# Mutating a nanobody against ribosomal protein eS1

The target was small ribosomal subunit protein eS1 from Candidatus Aenigmatarchaeota archaeon.

Target sequence: MVKGKGKKKDWFVIVAPKMFGEKEIGKAMVSDPGSLMGRRVVLNLAELTNNFAKYYMKFAFRIKRIEGNRAFSEFDGSECLRDYISRMVLRRVKRIDAIQDLQTKDGIRIRVKSLMIASRRMKSSIEKKMRREIEEMIKKEVESSTLEDFVKKIINDKIKNKVLKEARKIYPVRNFEIRRTEVLQ

Starting nanobody, numbered sequentially along the chain: DVQLVESGGGLVQAGGSLRLSCAASGFTVRSRDMYWGRQAPGKGREWVSGIIQEAPGAYYASSVKGRFTISRDNAKNTLYLQMNNLKPEDTALYYCATQDEDSPLPSEAKYYWGQGTQVTVSS

Structure prediction before any mutation:
Amino acid sequence: MVKGKGKKKDWFVIVAPKMFGEKEIGKAMVSDPGSLMGRRVVLNLAELTNNFAKYYMKFAFRIKRIEGNRAFSEFDGSECLRDYISRMVLRRVKRIDAIQDLQTKDGIRIRVKSLMIASRRMKSSIEKKMRREIEEMIKKEVESSTLEDFVKKIINDKIKNKVLKEARKIYPVRNFEIRRTEVLQ
Amino acid sequence: DVQLVESGGGLVQAGGSLRLSCAASGFTVRSRDMYWGRQAPGKGREWVSGIIQEAPGAYYASSVKGRFTISRDNAKNTLYLQMNNLKPEDTALYYCATQDEDSPLPSEAKYYWGQGTQVTVSS
Repeated sequence: MVKGKGKKKDWFVIVAPKMFGEKEIGKAMVSDPGSLMGRRVVLNLAELTNNFAKYYMKFAFRIKRIEGNRAFSEFDGSECLRDYISRMVLRRVKRIDAIQDLQTKDGIRIRVKSLMIASRRMKSSIEKKMRREIEEMIKKEVESSTLEDFVKKIINDKIKNKVLKEARKIYPVRNFEIRRTEVLQ
Repeated sequence: DVQLVESGGGLVQAGGSLRLSCAASGFTVRSRDMYWGRQAPGKGREWVSGIIQEAPGAYYASSVKGRFTISRDNAKNTLYLQMNNLKPEDTALYYCATQDEDSPLPSEAKYYWGQGTQVTVSS
């Protein structure tokens, strides 16, 4: 059967969440708007915010709703650029990773991968204490924030600066990053 | 003294190509993150492309991905932007930029900019 294969395709504009002013983040030409549901769009954060200081991170958005010719997305995750992370570990340093599945104040499950770089080798007992402190601080920040608030705190470096300040009370550290987040489900 | 001098701009028809150059002095392009930005008349600066120090990767705004290629020649201490399939909306003053390595955070970094080179794309 060959009838119906000439279904008209239309352009759809994919927009970022309201916290980004529903900025256009992509376009798609499709005949079935339903085929857009669940698609992921990834942008460099410097492009999204026009802030060159944010070149090191990309944000992902997932289409959740279609109204007319507009596809509305929600935050789906973030990730530091691989080259940026690699630069932080170019010299022999102590790397502390933490991976947590947490829930925001508004009930969104999110996986948070944290990375701390120490300026010199630390003993395993101090490393263990430091990982625990990172995990506690990140848990507190996620659980006390809506998803939108948490994302804003990533963008403005509020969480990064707070964690660095507290961690340096325990041991000399060079840097901290939320290297990846992923909305679960 | 950090200095960035752009060249290679000009008038080109839509669909055409240009290659921009950014000659750097006072630092080594390999040792710093380098960027291209642009500013259309009456608009704010727009991030276009970036390359991270000592890394092979290159990063692009979605509006130019697939059309523009950033690269560097460490021997000539020069950053390039190859621009293909140019569109009228690419019309802008193009700047190269680098950030001060002494800045404590990327969000607080001091940036050095060149004077820019004009690119005008006619339909």

Every structure and binding change described here came from a computational prediction, and none was measured.

## Step 1: Q53I

Judged against the starting design, the predicted effect of Q53I on binding was a large reduction. Gln53, in the binder's CDR2, had rested against Arg87 on a target helix. With isoleucine there, the binder could not be placed reliably, so there were no new contacts to inspect. A plausible reading is that a flexible side chain with a polar tip suited this charged neighbour better than a stiff, branched hydrocarbon. The starting design remained the baseline.

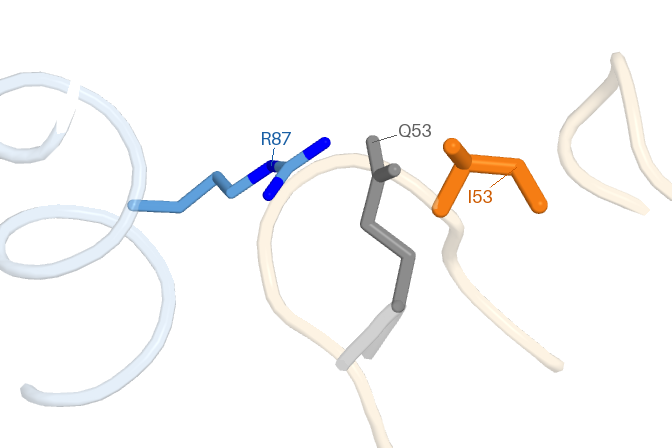
Q53I beside target Arg87, with the old side chain in gray, the new one in orange and the target in blue. In every panel, a dashed line is a polar contact in that particular model; the text counts only contacts that most of the models share.

## Step 2: D33E

Think of D33E as a downgrade to predicted binding. In CDR1, Asp33 had formed a salt bridge with target Arg87 while touching and hydrogen-bonding to target Tyr55. The glutamate variant gave no dependable model of the complex. Glutamate keeps the charge but adds a methylene, which suggests that these interactions depended on the shorter reach of aspartate. Asp33 stayed.

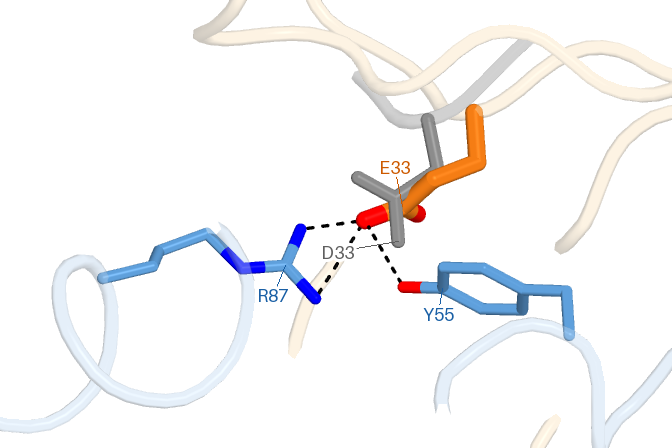
D33E with target Tyr55 and Arg87.

## Step 3: I52R

I52R made the nanobody bind worse in the prediction. Ile52 of CDR2 had nestled among target Tyr55, Leu81, Asp83 and Tyr84, whereas the arginine variant's position on the target was uncertain. Arginine might look like a partner for Asp83, but the rest of that patch is aromatic or aliphatic, and partly burying a charge there probably cost more than it returned. The mutation was dropped.

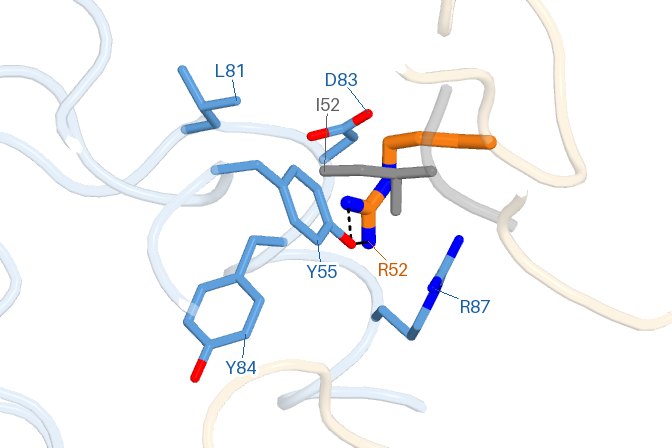
I52R among target Tyr55, Leu81, Asp83, Tyr84 and Arg87.

## Step 4: A55R

With A55R, predicted binding moved in no clear direction. Ala55 in CDR2 had touched target Asp83, and arginine did the same without forming a salt bridge. Nearby, binder Ile52 lost its contact with target Tyr84. The position evidently had room for a long side chain, but putting a positive charge near an acid brought no net benefit. The baseline kept Ala55.

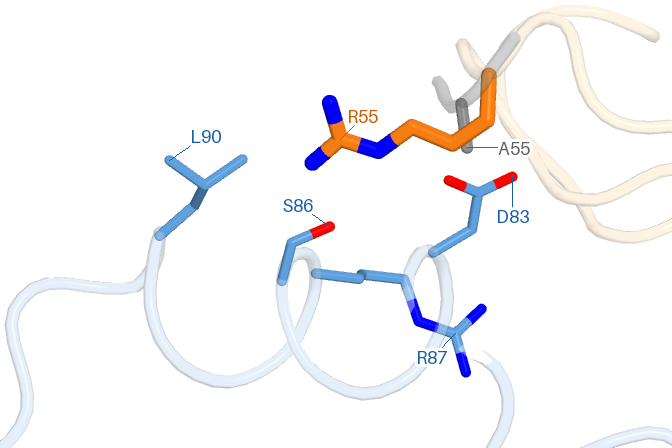
A55R with target Asp83, Ser86, Arg87 and Leu90.

## Step 5: S107W

Relative to the baseline, the computed effect of S107W was a large loss of binding. Ser107 in CDR3 had sat against Asp157 in a target loop and hydrogen-bonded to it. No trustworthy arrangement emerged for the tryptophan variant. A small hydroxyl can approach a carboxylate closely, and the bulky indole probably disrupted that fit and crowded the loop. Ser107 was retained.

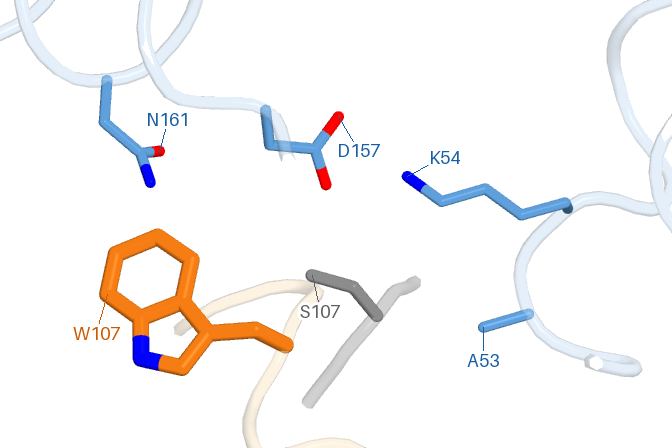
S107W laid onto the earlier design's pose, with target Ala53, Lys54, Asp157 and Asn161.

## Step 6: Y59E

Y59E amounted to a major upgrade in predicted binding. Tyr59 in CDR2 had leaned on target Leu81 and hydrogen-bonded to target Asp83. Glutamate kept the Leu81 contact and gave up the bond to Asp83, instead forming a hydrogen bond with Asn44 and a salt bridge with Lys58, both on target strands.

The likely explanation is that its carboxylate complemented an amide and a positive charge, while its methylenes still offered the leucine some nonpolar surface. This variant became the baseline.

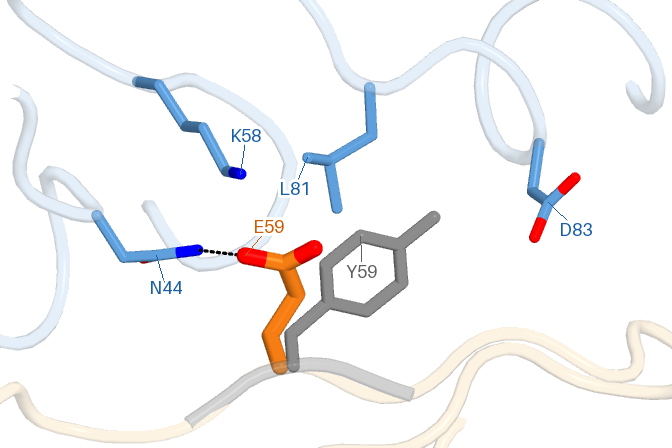
Y59E with target Asn44, Lys58, Leu81 and Asp83.

## Step 7: Y111I

With Y111I, the nanobody was predicted to bind about as well as the new baseline. Tyr111 in CDR3 had lain against target Phe52 and Ala53 and hydrogen-bonded to the Ala53 backbone. Isoleucine made no consistent contact with the target, and binder Pro106 also lost touch with target Lys160. The contacts did not explain why these losses cost so little. Tyr111 stayed in place.

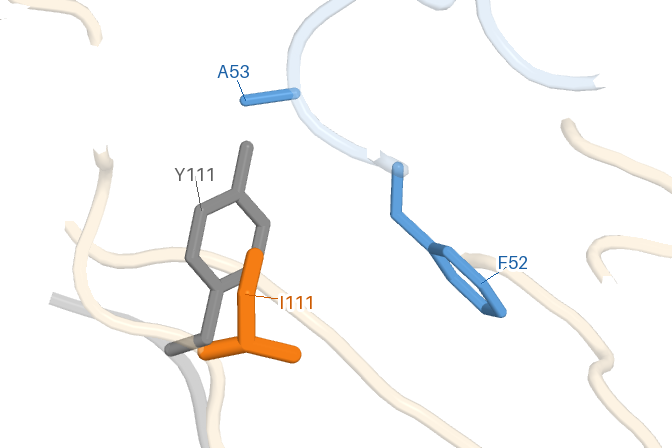
Y111I beside target Phe52 and Ala53.

## Step 8: E59W

E59W sent predicted binding sharply downward. Binder Glu59 had engaged target Asn44, Lys58 and Leu81, and with tryptophan the complex could no longer be modelled with confidence. Tryptophan offers plenty of surface for a leucine but cannot form a salt bridge with a lysine. Since tyrosine had also fared much worse than glutamate, this site appeared to favor an acid over an aromatic ring. The baseline kept Glu59.

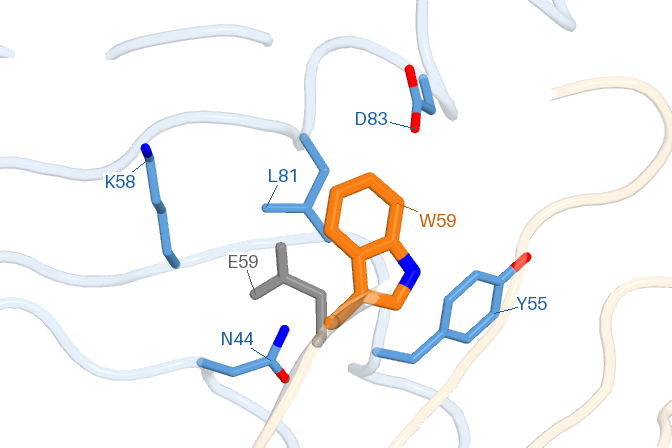
E59W with target Asn44, Tyr55, Lys58, Leu81 and Asp83.

## Step 9: P106N

The modelled effect of P106N on binding was neutral. In the baseline, Pro106 of CDR3 contacted target Lys160, while asparagine settled against target Asp157 instead. One contact may simply have offset the other, and the loop did not seem to need proline's rigidity in this background. The mutation was not carried forward.

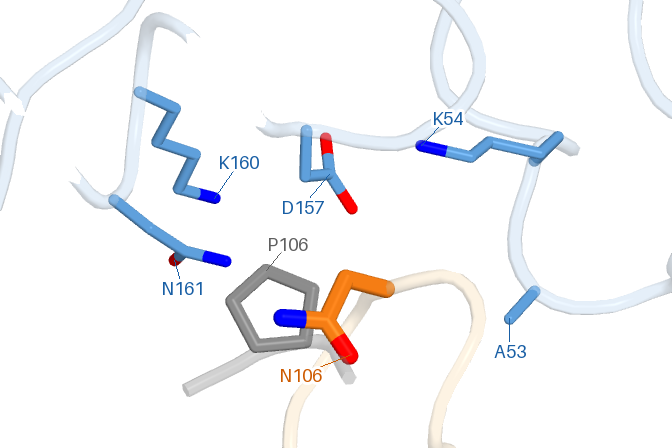
P106N with target Ala53, Lys54, Asp157, Lys160 and Asn161.

## Step 10: P56K

Think of P56K as a neutral mutation for predicted binding. Pro56 in CDR2 had only grazed target Asp83, and lysine did no more. As with A55R next door, a basic side chain near this acid produced no salt bridge, perhaps because it could stay comfortably solvated at the edge of the interface. Pro56 remained.

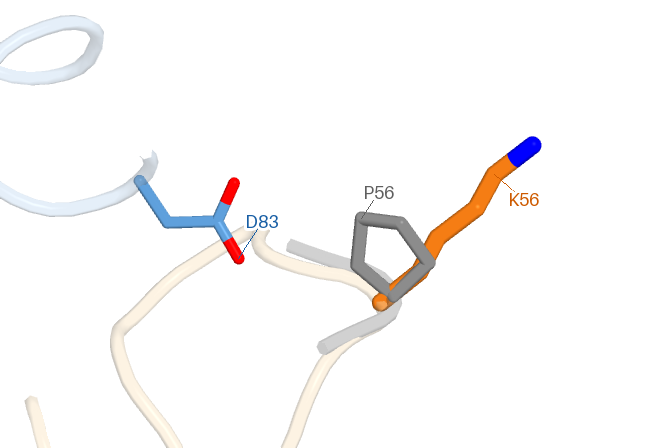
P56K near target Asp83.

## Step 11: I52F and Q53R

Together, I52F and Q53R made the nanobody a better predicted binder. In CDR2, the new Phe52 met the same target residues as isoleucine had: Tyr55, Leu81, Asp83 and Tyr84. Binder Arg53 lay against target Arg87 as glutamine had, although this now brought like charges close together. Binder Ala55 lost its contact with target Asp83.

An aromatic ring may have filled the tyrosine-lined patch more fully, without the charge that I52R had introduced. At binder position 53, arginine shares glutamine's flexibility and polar end, which isoleucine lacks, and arginine side chains can stack despite their repulsion. Neither mutation was tried alone, however, so the gain could be assigned only to the pair. Both entered the baseline.

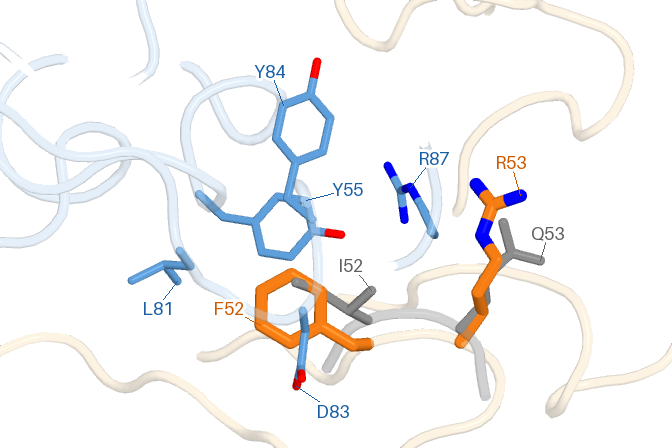
I52F and Q53R with target Tyr55, Leu81, Asp83, Tyr84 and Arg87.

## Step 12: A55T and E59Y

For A55T combined with E59Y, the direction of predicted binding was downward. Binder Ala55 had no persistent target contact by this point, and threonine merely brushed target Asp83. Returning binder position 59 to tyrosine preserved the contact with target Leu81 and restored the hydrogen bond to Asp83, but sacrificed the interactions with Asn44 and Lys58. The binder's framework Trp47 also lost contact with target Tyr55.

Step 6 had tested the opposite exchange at position 59 alone, making the loss of glutamate the likelier cause, though threonine's contribution could not be separated. Neither mutation was kept.

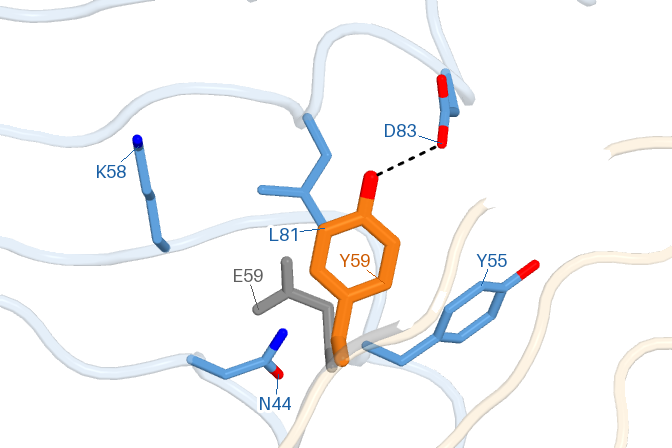
E59Y with target Asn44, Tyr55, Lys58, Leu81 and Asp83.

## Step 13: S103D

Against the baseline, S103D had essentially no effect on computed binding. Neither serine nor aspartate at this CDR3 position made lasting contact with the target, so the added charge had no steady partner there. Further along the loop, binder Ser107 gained a backbone hydrogen bond to target Asp157, with no evident overall benefit. The baseline kept Ser103.

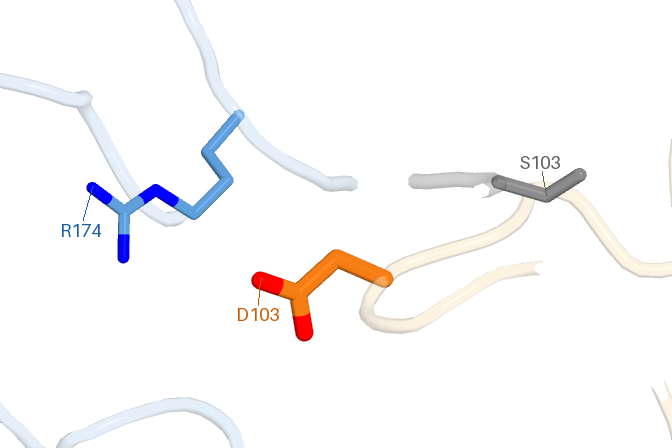
S103D with target Arg174, showing the old binder laid onto the new pose.

## Step 14: Q99H

Q99H counted as an upgrade to predicted binding. Gln99 in CDR3 had scarcely reached target Ala53, whereas histidine sat against it. Other parts of the loop gained contacts too: binder Leu105 with target Asp157 and Lys160, and binder Pro106 with target Ala53.

The flat imidazole may have given the alanine a better surface to rest on and helped seat the surrounding CDR3 loop, so some of the benefit could have been indirect. His99 joined the baseline.

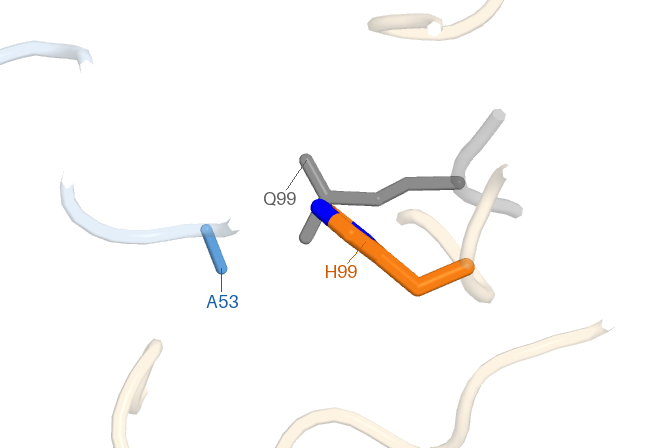
Q99H beside target Ala53.

## Step 15: Y111F

Y111F left the nanobody's expected binding about the same. In this baseline, binder Tyr111 hydrogen-bonded to target Asn51 and to the backbone of target Phe52 and Ala53, while also lying against that phenylalanine. The new Phe111 lost the hydrogen bonds but contacted both target Phe52 and Ala53. Together with Y111I, this suggested that neither the hydroxyl nor the ring was essential here. Tyr111 was retained.

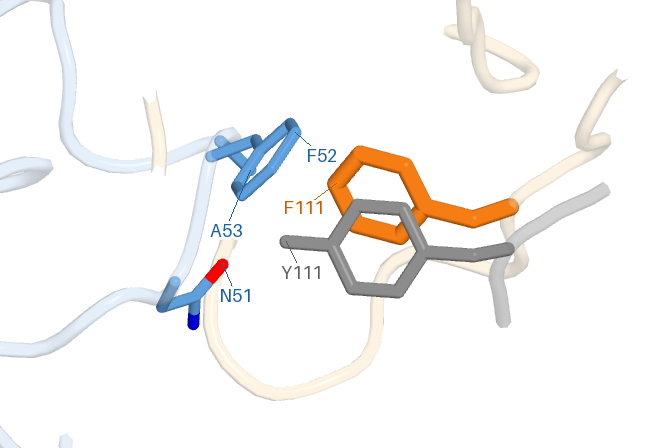
Y111F with target Asn51, Phe52 and Ala53.

## The best design

The highest-ranked design was the baseline from step 14, carrying I52F, Q53R, Y59E and Q99H. Its predicted binding was far better than that of the starting nanobody, and its interface was modelled with confidence.

Final sequence: DVQLVESGGGLVQAGGSLRLSCAASGFTVRSRDMYWGRQAPGKGREWVSGIFREAPGAEYASSVKGRFTISRDNAKNTLYLQMNNLKPEDTALYYCATHDEDSPLPSEAKYYWGQGTQVTVSS

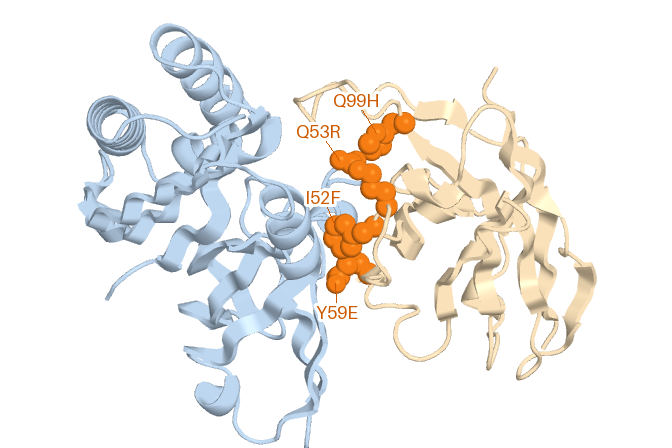
The whole final complex, with the target in pale blue, the binder in pale orange and the side chains that differ from the start as orange spheres.

## What this target wants from a binder

The predictions most clearly favored glutamate at binder position 59, within reach of target Lys58 and Asn44. They also favored Phe52 and Arg53 as a pair in CDR2, with the ring against the target's Tyr55, Tyr56, Leu81, Asp83 and Tyr84 and the long polar side chain alongside target Arg87. In CDR3, histidine was preferred to glutamine at position 99, facing target Ala53.

Short polar side chains were favored at binder position 33, where aspartate met target Tyr55 and Arg87, and at 107, where serine met target Asp157. The binder's aromatic Tyr35, Trp47, Tyr95 and Trp113 gathered around target Phe52 in the final model, although no mutation tested their importance. Binder positions 55, 56, 103, 106 and 111 tolerated the single mutations tried without improving, and positive charges at 55 or 56 gained nothing from nearby target Asp83.

The binder changes to avoid, according to the predictions, were tyrosine or tryptophan at 59, arginine at 52, isoleucine at 53, the longer acid at 33 and the bulk of tryptophan at 107.